Minibinder against adenylate cyclase class 2 from Leeuwenhoekiella: substitution notes

The target is adenylate cyclase class 2 from Leeuwenhoekiella; the sequence used may be one domain of it.

Target sequence: MYEVELKVKLEDYYATRKNILKIQPTSTILYEYFDRYYDLNNTLTSSEQELRLRTKTNLVTSQESHFLTFKDSPFDLYSKSKPEFESEIIDPIAIDSLLKKLNYKESLSYKKNCEVFNVVFENNELEVSLVKIRGLKDSFLEVETLSETLNNTSNLLKILHRYLTEIKLSESQICTAYYVDMFKEVREAE

Starting binder sequence: SERMKELKKMERELEIEIEDLKDILEFLSFYLADTQEELAEVIASPDGNEKKIAKLEKKIAQAKKAIAKTTRKLIAVIKELIEVRKAM

Folding the sequences together gives this model.
Amino acid sequence: MYEVELKVKLEDYYATRKNILKIQPTSTILYEYFDRYYDLNNTLTSSEQELRLRTKTNLVTSQESHFLTFKDSPFDLYSKSKPEFESEIIDPIAIDSLLKKLNYKESLSYKKNCEVFNVVFENNELEVSLVKIRGLKDSFLEVETLSETLNNTSNLLKILHRYLTEIKLSESQICTAYYVDMFKEVREAE
Amino acid sequence: SERMKELKKMERELEIEIEDLKDILEFLSFYLADTQEELAEVIASPDGNEKKIAKLEKKIAQAKKAIAKTTRKLIAVIKELIEVRKAM
Repeated sequence: MYEVELKVKLEDYYATRKNILKIQPTSTILYEYFDRYYDLNNTLTSSEQELRLRTKTNLVTSQESHFLTFKDSPFDLYSKSKPEFESEIIDPIAIDSLLKKLNYKESLSYKKNCEVFNVVFENNELEVSLVKIRGLKDSFLEVETLSETLNNTSNLLKILHRYLTEIKLSESQICTAYYVDMFKEVREAE
Repeated sequence: SERMKELKKMERELEIEIEDLKDILEFLSFYLADTQEELAEVIASPDGNEKKIAKLEKKIAQAKKAIAKTTRKLIAVIKELIEVRKAM
């Protein structure tokens, strides 16, 4: 699977939320995400790879689900497409212990609160998230979709750009920085 | 001592959980307020939609229940922290 994603730094969280709702999402869910990133002596980071253990908690029902995700290096810098390998797991404590036994270390962890919308736009299923991250002042929007083939990723990226326009977000608001780099800036300013 | 090290670890974990719960409450409170404003706008609209109103009322009720549940959890964790600190 190939992930196609855009991230936007929001100037007005509530105005953006209102615009998302005008397009009538098929569903909305409130989640807390607990994301832990693992690396082996900067090997993954230096290759623009990510290994993530995620716990999703539904804030209404308290139901948890856990995922182990590897995102491979982008093969096209302009499309920002990354091969993604993800599996739901049962025991995050066992996975954390396994990774540490293999000498991986947690390089970053953070929690974020998200209102997640499922949207059908131009016959494609999009996941749109309004994101508030603990320890960062800014709020974000993430829009993503998955492709089974590399050949379609460029078209899907164009669809994501049109979706952002439809909800009145400009390309100048697109954020290419990783959250890990934002946390480094906050810690350095302190 | 090993007991004091364990107690300090428990204290740090409880302090982190308290901050996480406060952050969730803030998020839910903003969600609730925004959804209540959305409901008010729909009610004031001349094209009012009873299905949309009912859906928003359900979301508001769910948010209030989540806030109450999270508040009870926060109080319980604070009580646990107090007991840990008494043991130190």

The structures and outcomes described here were all computed by models; none was measured in an experiment.

Round 1 combined two substitutions on the binder's first helix, D20P and L28F. The pair gave a large predicted loss, so the starting design remained the parent. In the parent, D20 formed salt bridges with K111 and R134 of the target, and its backbone hydrogen-bonded to R134. L28 made only light contact with the target's L30 and L59. The model gave no reliable placement for the double variant, so its new contacts are unknown. Proline is a poor fit inside a helix, which may have contributed, but the round cannot separate D20P from L28F.

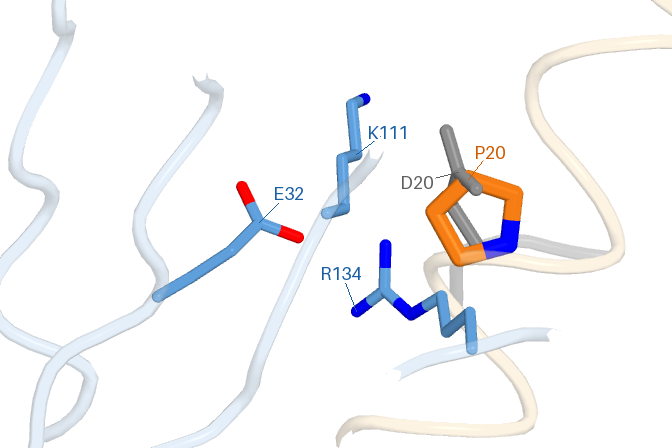
D20P, with the old side chain in gray, the new one in orange and target residues E32, K111 and R134 in blue; the variant is laid onto the earlier design's pose. Throughout, dashed lines are the polar contacts of just the one model drawn; a bond that most other predictions lack is treated as absent in the text.

Round 2 tested A66L, a single substitution on the binder's second helix. Predicted binding was greatly reduced, and the parent stayed the same. A66 had sat lightly against L59 and V60, two neighboring loop residues of the target. Leucine is also nonpolar, so polarity is an unlikely culprit; the more plausible inference is that its extra bulk did not fit where the helix runs close to this loop. With no dependable pose for the variant, that remains a guess.

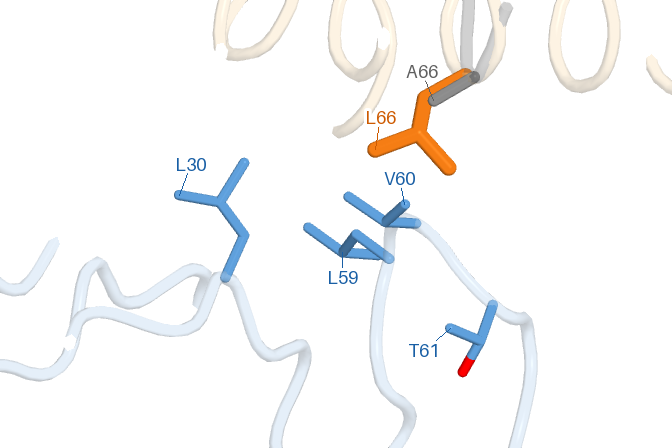
A66L beside target residues L30, L59, V60 and T61, with the variant laid onto the earlier design's pose.

Round 3 replaced a charged side chain on helix 1 with its neutral counterpart, D23N. This was a predicted gain, and the variant became the parent. D23 had formed a salt bridge with the target's R134; N23 lay against K132 instead. The binder also shifted in its modelled pose. E26 picked up a salt bridge with K132, D20 a hydrogen bond to N113, and I24 a contact with N113, while D20 lost K111 and F27 lost L59. The new contacts may outweigh the lost salt bridge, but because the whole pose moved, the gain cannot be traced to the asparagine's own contacts.

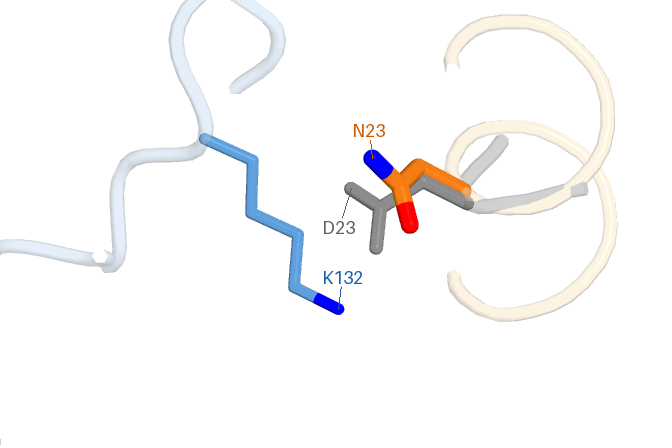
D23N near target residue K132, with the old binder laid onto the new pose.

Round 4 paired L28Y with F30H, both on helix 1. The double variant was inferior by the score, and the D23N design was kept. L28 had rested against L30, L59 and V60 of the target. Y28 kept the two leucines and its side chain hydrogen-bonded to the backbone of L59, but it lost V60. H30 stayed against Y14 and R17, as F30 had, and added a hydrogen bond to R17. Elsewhere, I24 lost L59 and A66 lost V60. Those lost nonpolar contacts may have cost more than the new hydrogen bonds returned, though the pair leaves open which substitution was responsible.

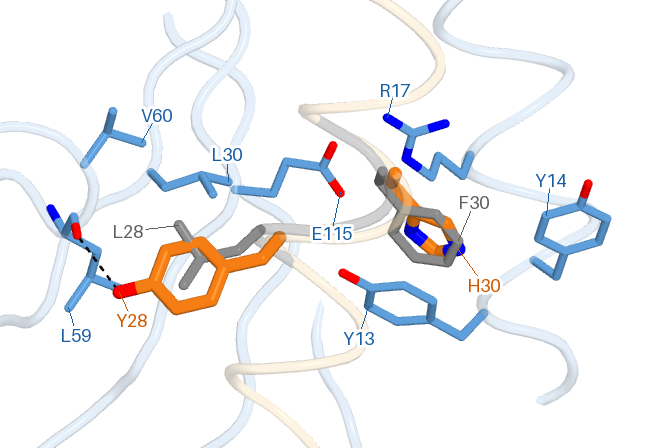
L28Y and F30H, with target residues Y13, Y14, R17, L30, L59, V60 and E115.

Round 5 cut a large aromatic side chain down to a small polar one, Y31S. Predicted binding was reduced, and the parent was unchanged. Y31, on helix 1, had covered L30 on a target strand and V60 in a loop. S31 kept only a slight contact with L30 and none with V60. The simplest inference is that serine is too small to cover this nonpolar pair.

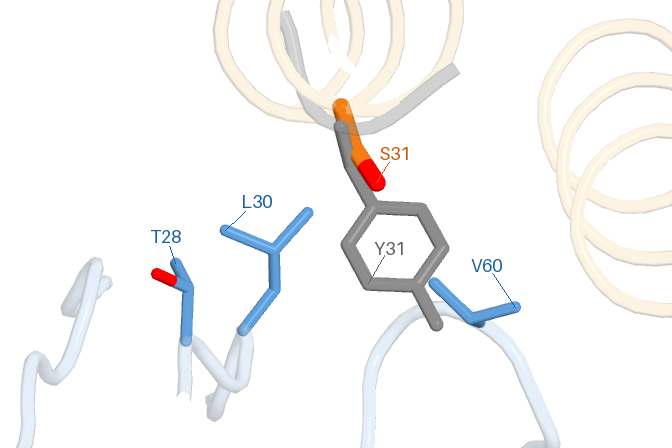
Y31S, with target residues T28, L30 and V60.

Round 6 brought together E17G and I24N on helix 1. The result was a large predicted loss, and the parent carried on. E17 had lain against the target's R134, and G17 all but lost that contact. I24 had sat against L59 and N113; N24 still reached L59 and hydrogen-bonded to N113. F27 also lost its contact with E115. Glycine tends to loosen a helix and asparagine is a polar replacement for a nonpolar side chain, so either could have done harm. The contacts do not show which did, or why the drop was so large.

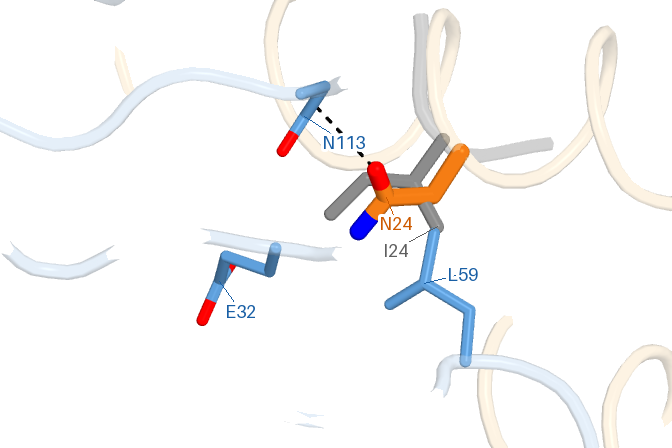
I24N, with target residues E32, L59 and N113.

Round 7 returned to position 20 with D20V. Predicted binding was about the same, so the parent was retained. The aspartate had a salt bridge with R134 and a hydrogen bond to N113, but it also sat near E32, a target residue of the same charge. V20 kept only the contact with R134, while the binder's E17 formed a new salt bridge to that arginine. That replacement, together with relief from the nearby like charge, may have offset what the aspartate provided.

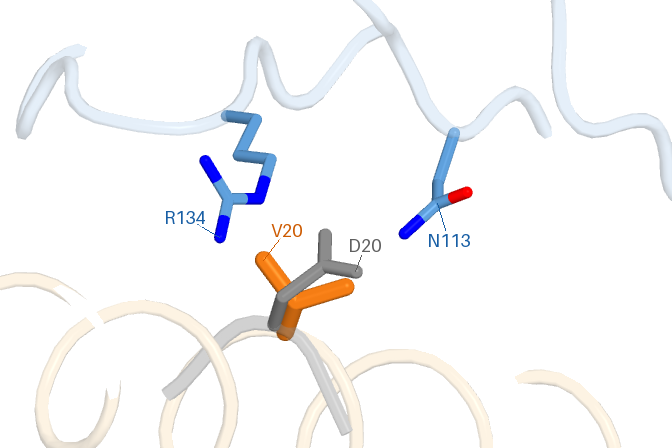
D20V, with target residues N113 and R134.

Round 8 removed just the hydroxyl group from the tyrosine at position 31, Y31F. By the prediction this was a neutral change, and the parent was not replaced. F31 kept both of the tyrosine's contacts, L30 and V60. Read alongside Y31S, this suggests that the aromatic ring matters here and the hydroxyl adds little.

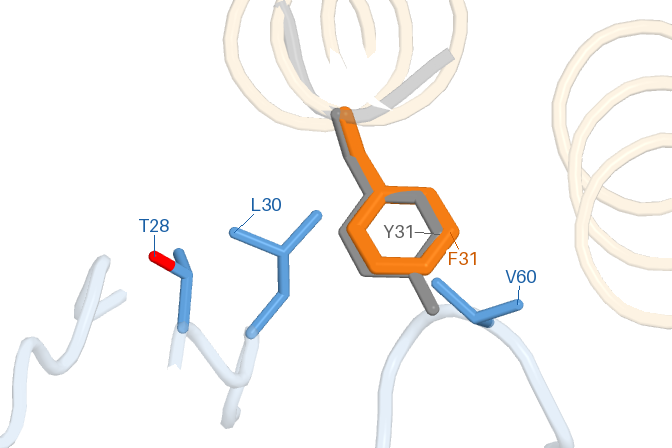
Y31F, with target residues T28, L30 and V60.

Round 9 put a positive charge at position 30 of helix 1, F30K. The variant scored level with the parent, which stayed in place. F30 had touched Y14 and R17, both on a target helix. K30 lost Y14 and lay along R17, a residue of its own charge. Like charges repel, so a penalty might have been expected; that none appeared suggests that the phenylalanine was contributing little.

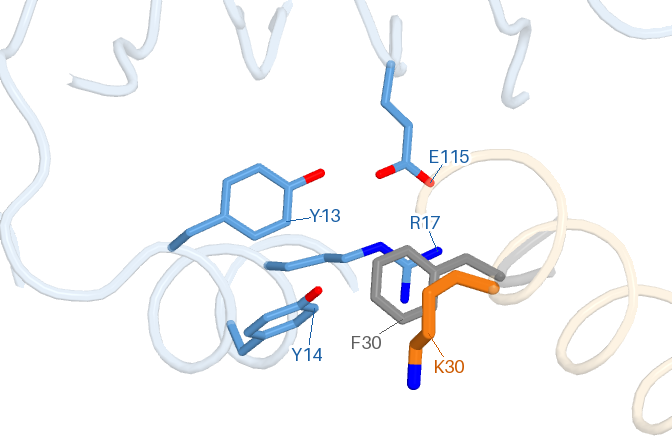
F30K, with target residues Y13, Y14, R17 and E115.

Round 10 joined F27L on helix 1 with A63R on helix 2. Predicted binding fell by a large margin, and the parent stood. F27 had one of the broadest sets of contacts in the binder: Y13, L30, N113, C114, E115 and K132. L27 kept only Y13 and L30. At position 63, the alanine and the arginine alike made only slight contact with V60. The salt bridges from D20 to R134 and from E26 to K132 also disappeared, although E17 gained one with R134. Leucine's smaller side chain could explain the contacts lost at 27, but the overall drop belongs to the pair.

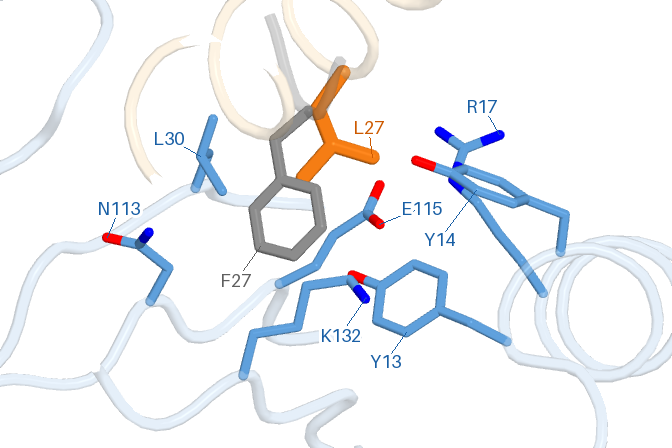
F27L, with target residues Y13, Y14, R17, L30, N113, E115 and K132.

Round 11 tested position 63 alone with A63L. This too was a large predicted loss, and the parent remained. The leucine made slight contact with L30 as well as V60, so it gained a little locally. The modelled pose shifted, however, and both I24's contact with N113 and E26's salt bridge with K132 were lost. A likely inference is that the larger side chain pushed helix 2 away from its earlier position, disturbing contacts made by helix 1.

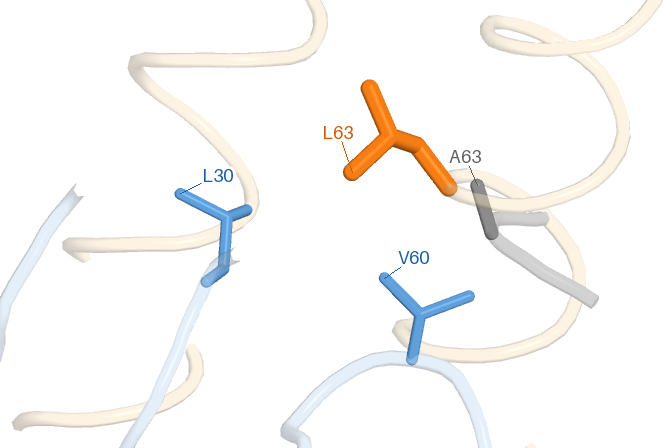
A63L, with target residues L30 and V60.

Round 12 changed two adjacent aromatic residues to branched aliphatic ones, F30V and Y31I. The double variant was far inferior by the score, and the parent was kept. V30 held on to R17 but lost Y14; I31 held on to L30 but lost V60. In addition, L28 lost V60, F27 lost C114, and D20 lost its salt bridge with R134. The smaller side chains probably cover less of the target. The loss of V60 recalls Y31S, but the pair does not isolate either substitution.

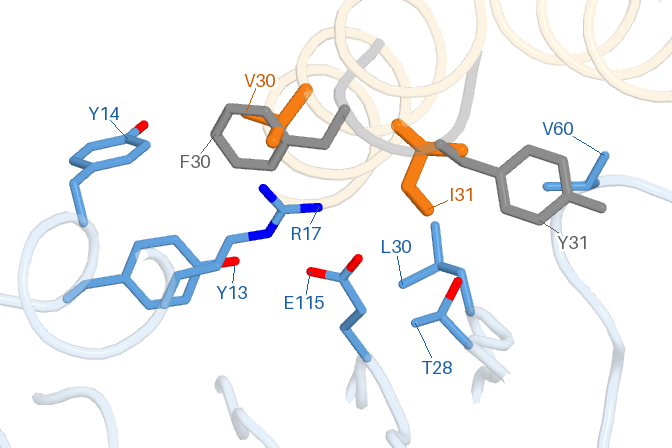
F30V and Y31I, with target residues Y13, Y14, R17, T28, L30, V60 and E115.

Round 13 made F30H by itself. Predicted binding was essentially unchanged, and so was the parent. H30 kept the contacts with Y14 and R17 and added a hydrogen bond to R17, yet this brought no visible benefit. Because the same substitution had been paired with L28Y in round 4, the reduction seen there more likely came from L28Y, or from the combination, than from the histidine alone.

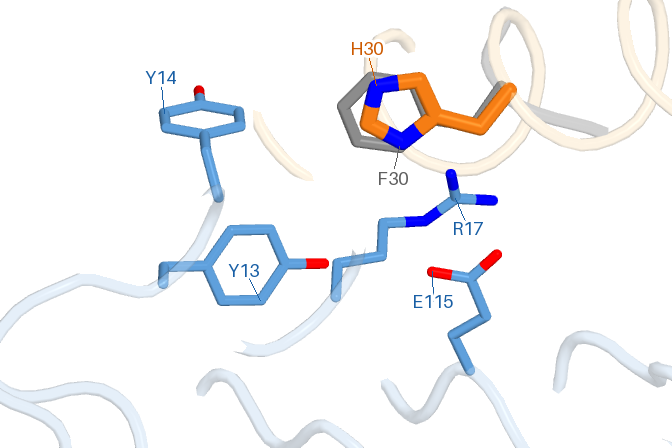
F30H, with target residues Y13, Y14, R17 and E115.

Round 14 tried I16E together with F27L, both on helix 1. The prediction showed no real change, and the parent continued. I16 had rested on R134; E16 touched the neighboring G135 instead. L27 kept L30 and E115 but lost Y13, N113, C114 and K132. The contacts do not explain why losing so many cost nothing. The result does make F27L alone a less likely cause of the large loss in round 10, unless I16E compensated for it here.

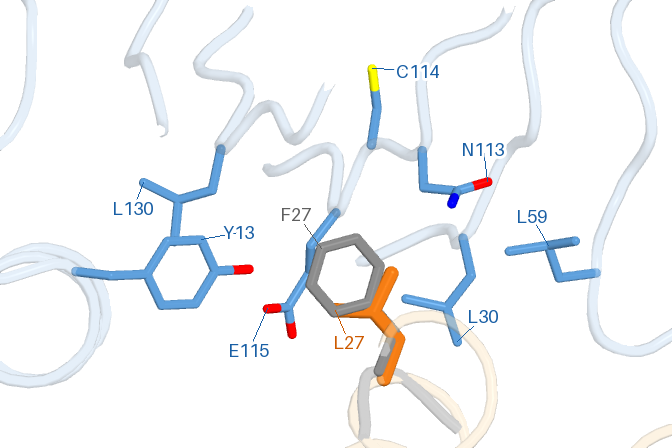
F27L, with target residues Y13, L30, L59, N113, C114, E115 and L130.

Round 15 combined F27M and F30N, again on helix 1. Predicted binding improved, and this design became the new parent. M27 kept L30, N113, C114, E115 and K132, giving up only Y13. N30 kept R17 and lost Y14. D20's salt bridge with R134 was also lost. Methionine is long, flexible and nonpolar, which may let it follow this mixed surface while keeping most of the phenylalanine's contacts. The gain still belongs to both substitutions together.

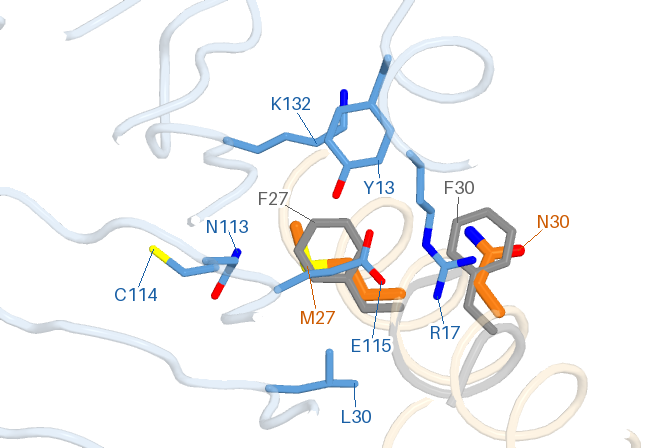
F27M and F30N, with target residues Y13, R17, L30, N113, C114, E115 and K132.

Round 16 paired N23M with M27F, the latter restoring the earlier phenylalanine. This was a predicted loss, and the parent held. M23 stayed against K132, as N23 had. F27 regained Y13 but lost E115 and K132. Meanwhile the binder's D34 came close to E115, and two negative charges near each other are unfavorable. That may have contributed, but the two substitutions were not separated.

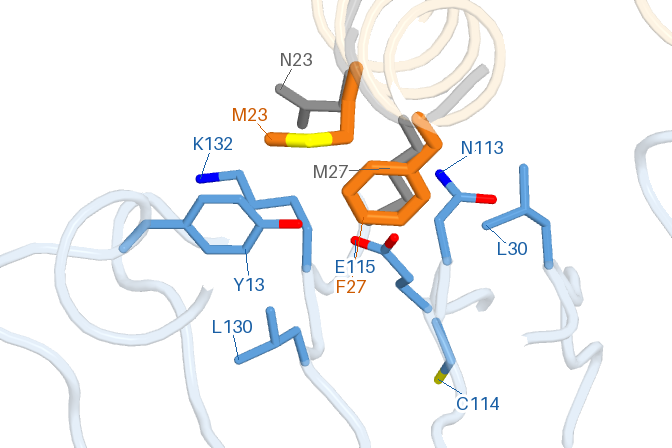
N23M and M27F, with target residues Y13, L30, N113, C114, E115, L130 and K132.

Round 17 joined N23A on helix 1 with A63P on helix 2. Predicted binding was reduced, and the parent was not displaced. A23 kept only a trace of the asparagine's contact with K132, while P63 gained a fuller contact with V60. Proline tends to disrupt a helix, so the better local contact may have come at a structural price; the shortened side chain at 23 could also have played a part.

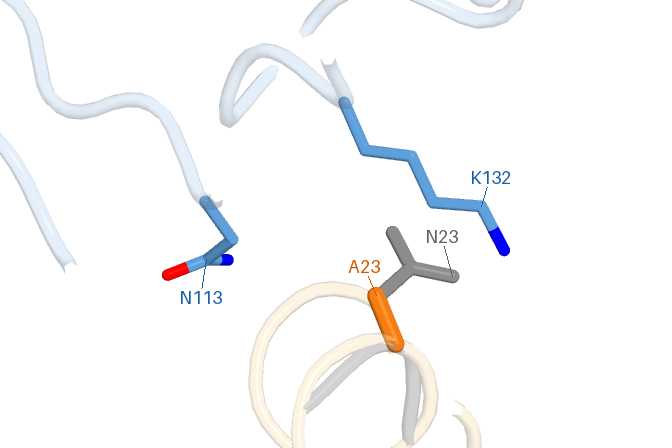
N23A, with target residues N113 and K132.

The best design overall was therefore the round 15 variant, which carries D23N, F27M and F30N. It is predicted to be far superior to the starting design.

Final binder sequence: SERMKELKKMERELEIEIEDLKNILEMLSNYLADTQEELAEVIASPDGNEKKIAKLEKKIAQAKKAIAKTTRKLIAVIKELIEVRKAM

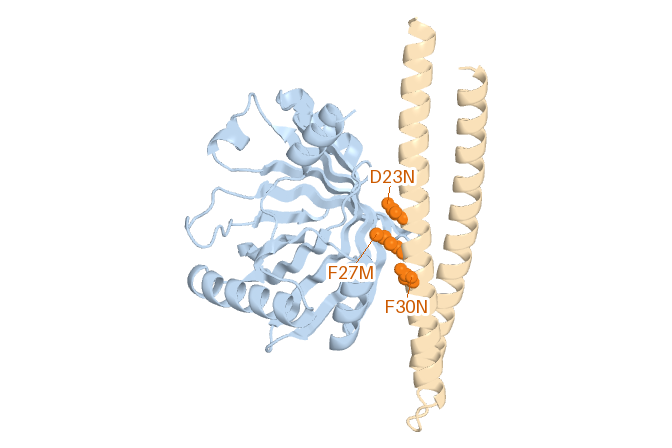
The whole final complex, with the target in pale blue, the binder in pale orange and the side chains that differ from the start as orange spheres.

What the predictions favor is a binder whose first helix carries most of the interface. Its center should offer nonpolar side chains to the target's L30, L59 and V60. L28 and I24 do this in the final design, and the substitutions tried at both positions came only in losing pairs. Position 31 favors an aromatic ring: tyrosine and phenylalanine were equivalent, serine was worse, and isoleucine appeared in a losing pair. Position 27 faces L30, N113, C114, E115 and K132; methionine is the best choice so far, though its benefit was never separated from F30N.

Around that center, the needs are more polar. Asparagine at 23 suits the surface near K132 better than aspartate did, while methionine and alanine there were tested only in losing pairs. Position 30, beside R17, is forgiving: lysine and histidine matched phenylalanine, and asparagine was part of the best pair. D34 supplies a salt bridge to R17 in the final design, but it was never varied. An acid at 20 seems dispensable, since valine did as well.

On the second helix, small side chains are favored where it nears V60. Leucine was strongly unfavorable at both 63 and 66, and arginine and proline at 63 appeared only in losing pairs. Proline also fared badly within helix 1, though again in a pair. The predictions therefore advise against adding bulk to helix 2 to fill apparent space, putting proline in either helix, or trading the nonpolar contacts with L30, L59 and V60 for an extra hydrogen bond.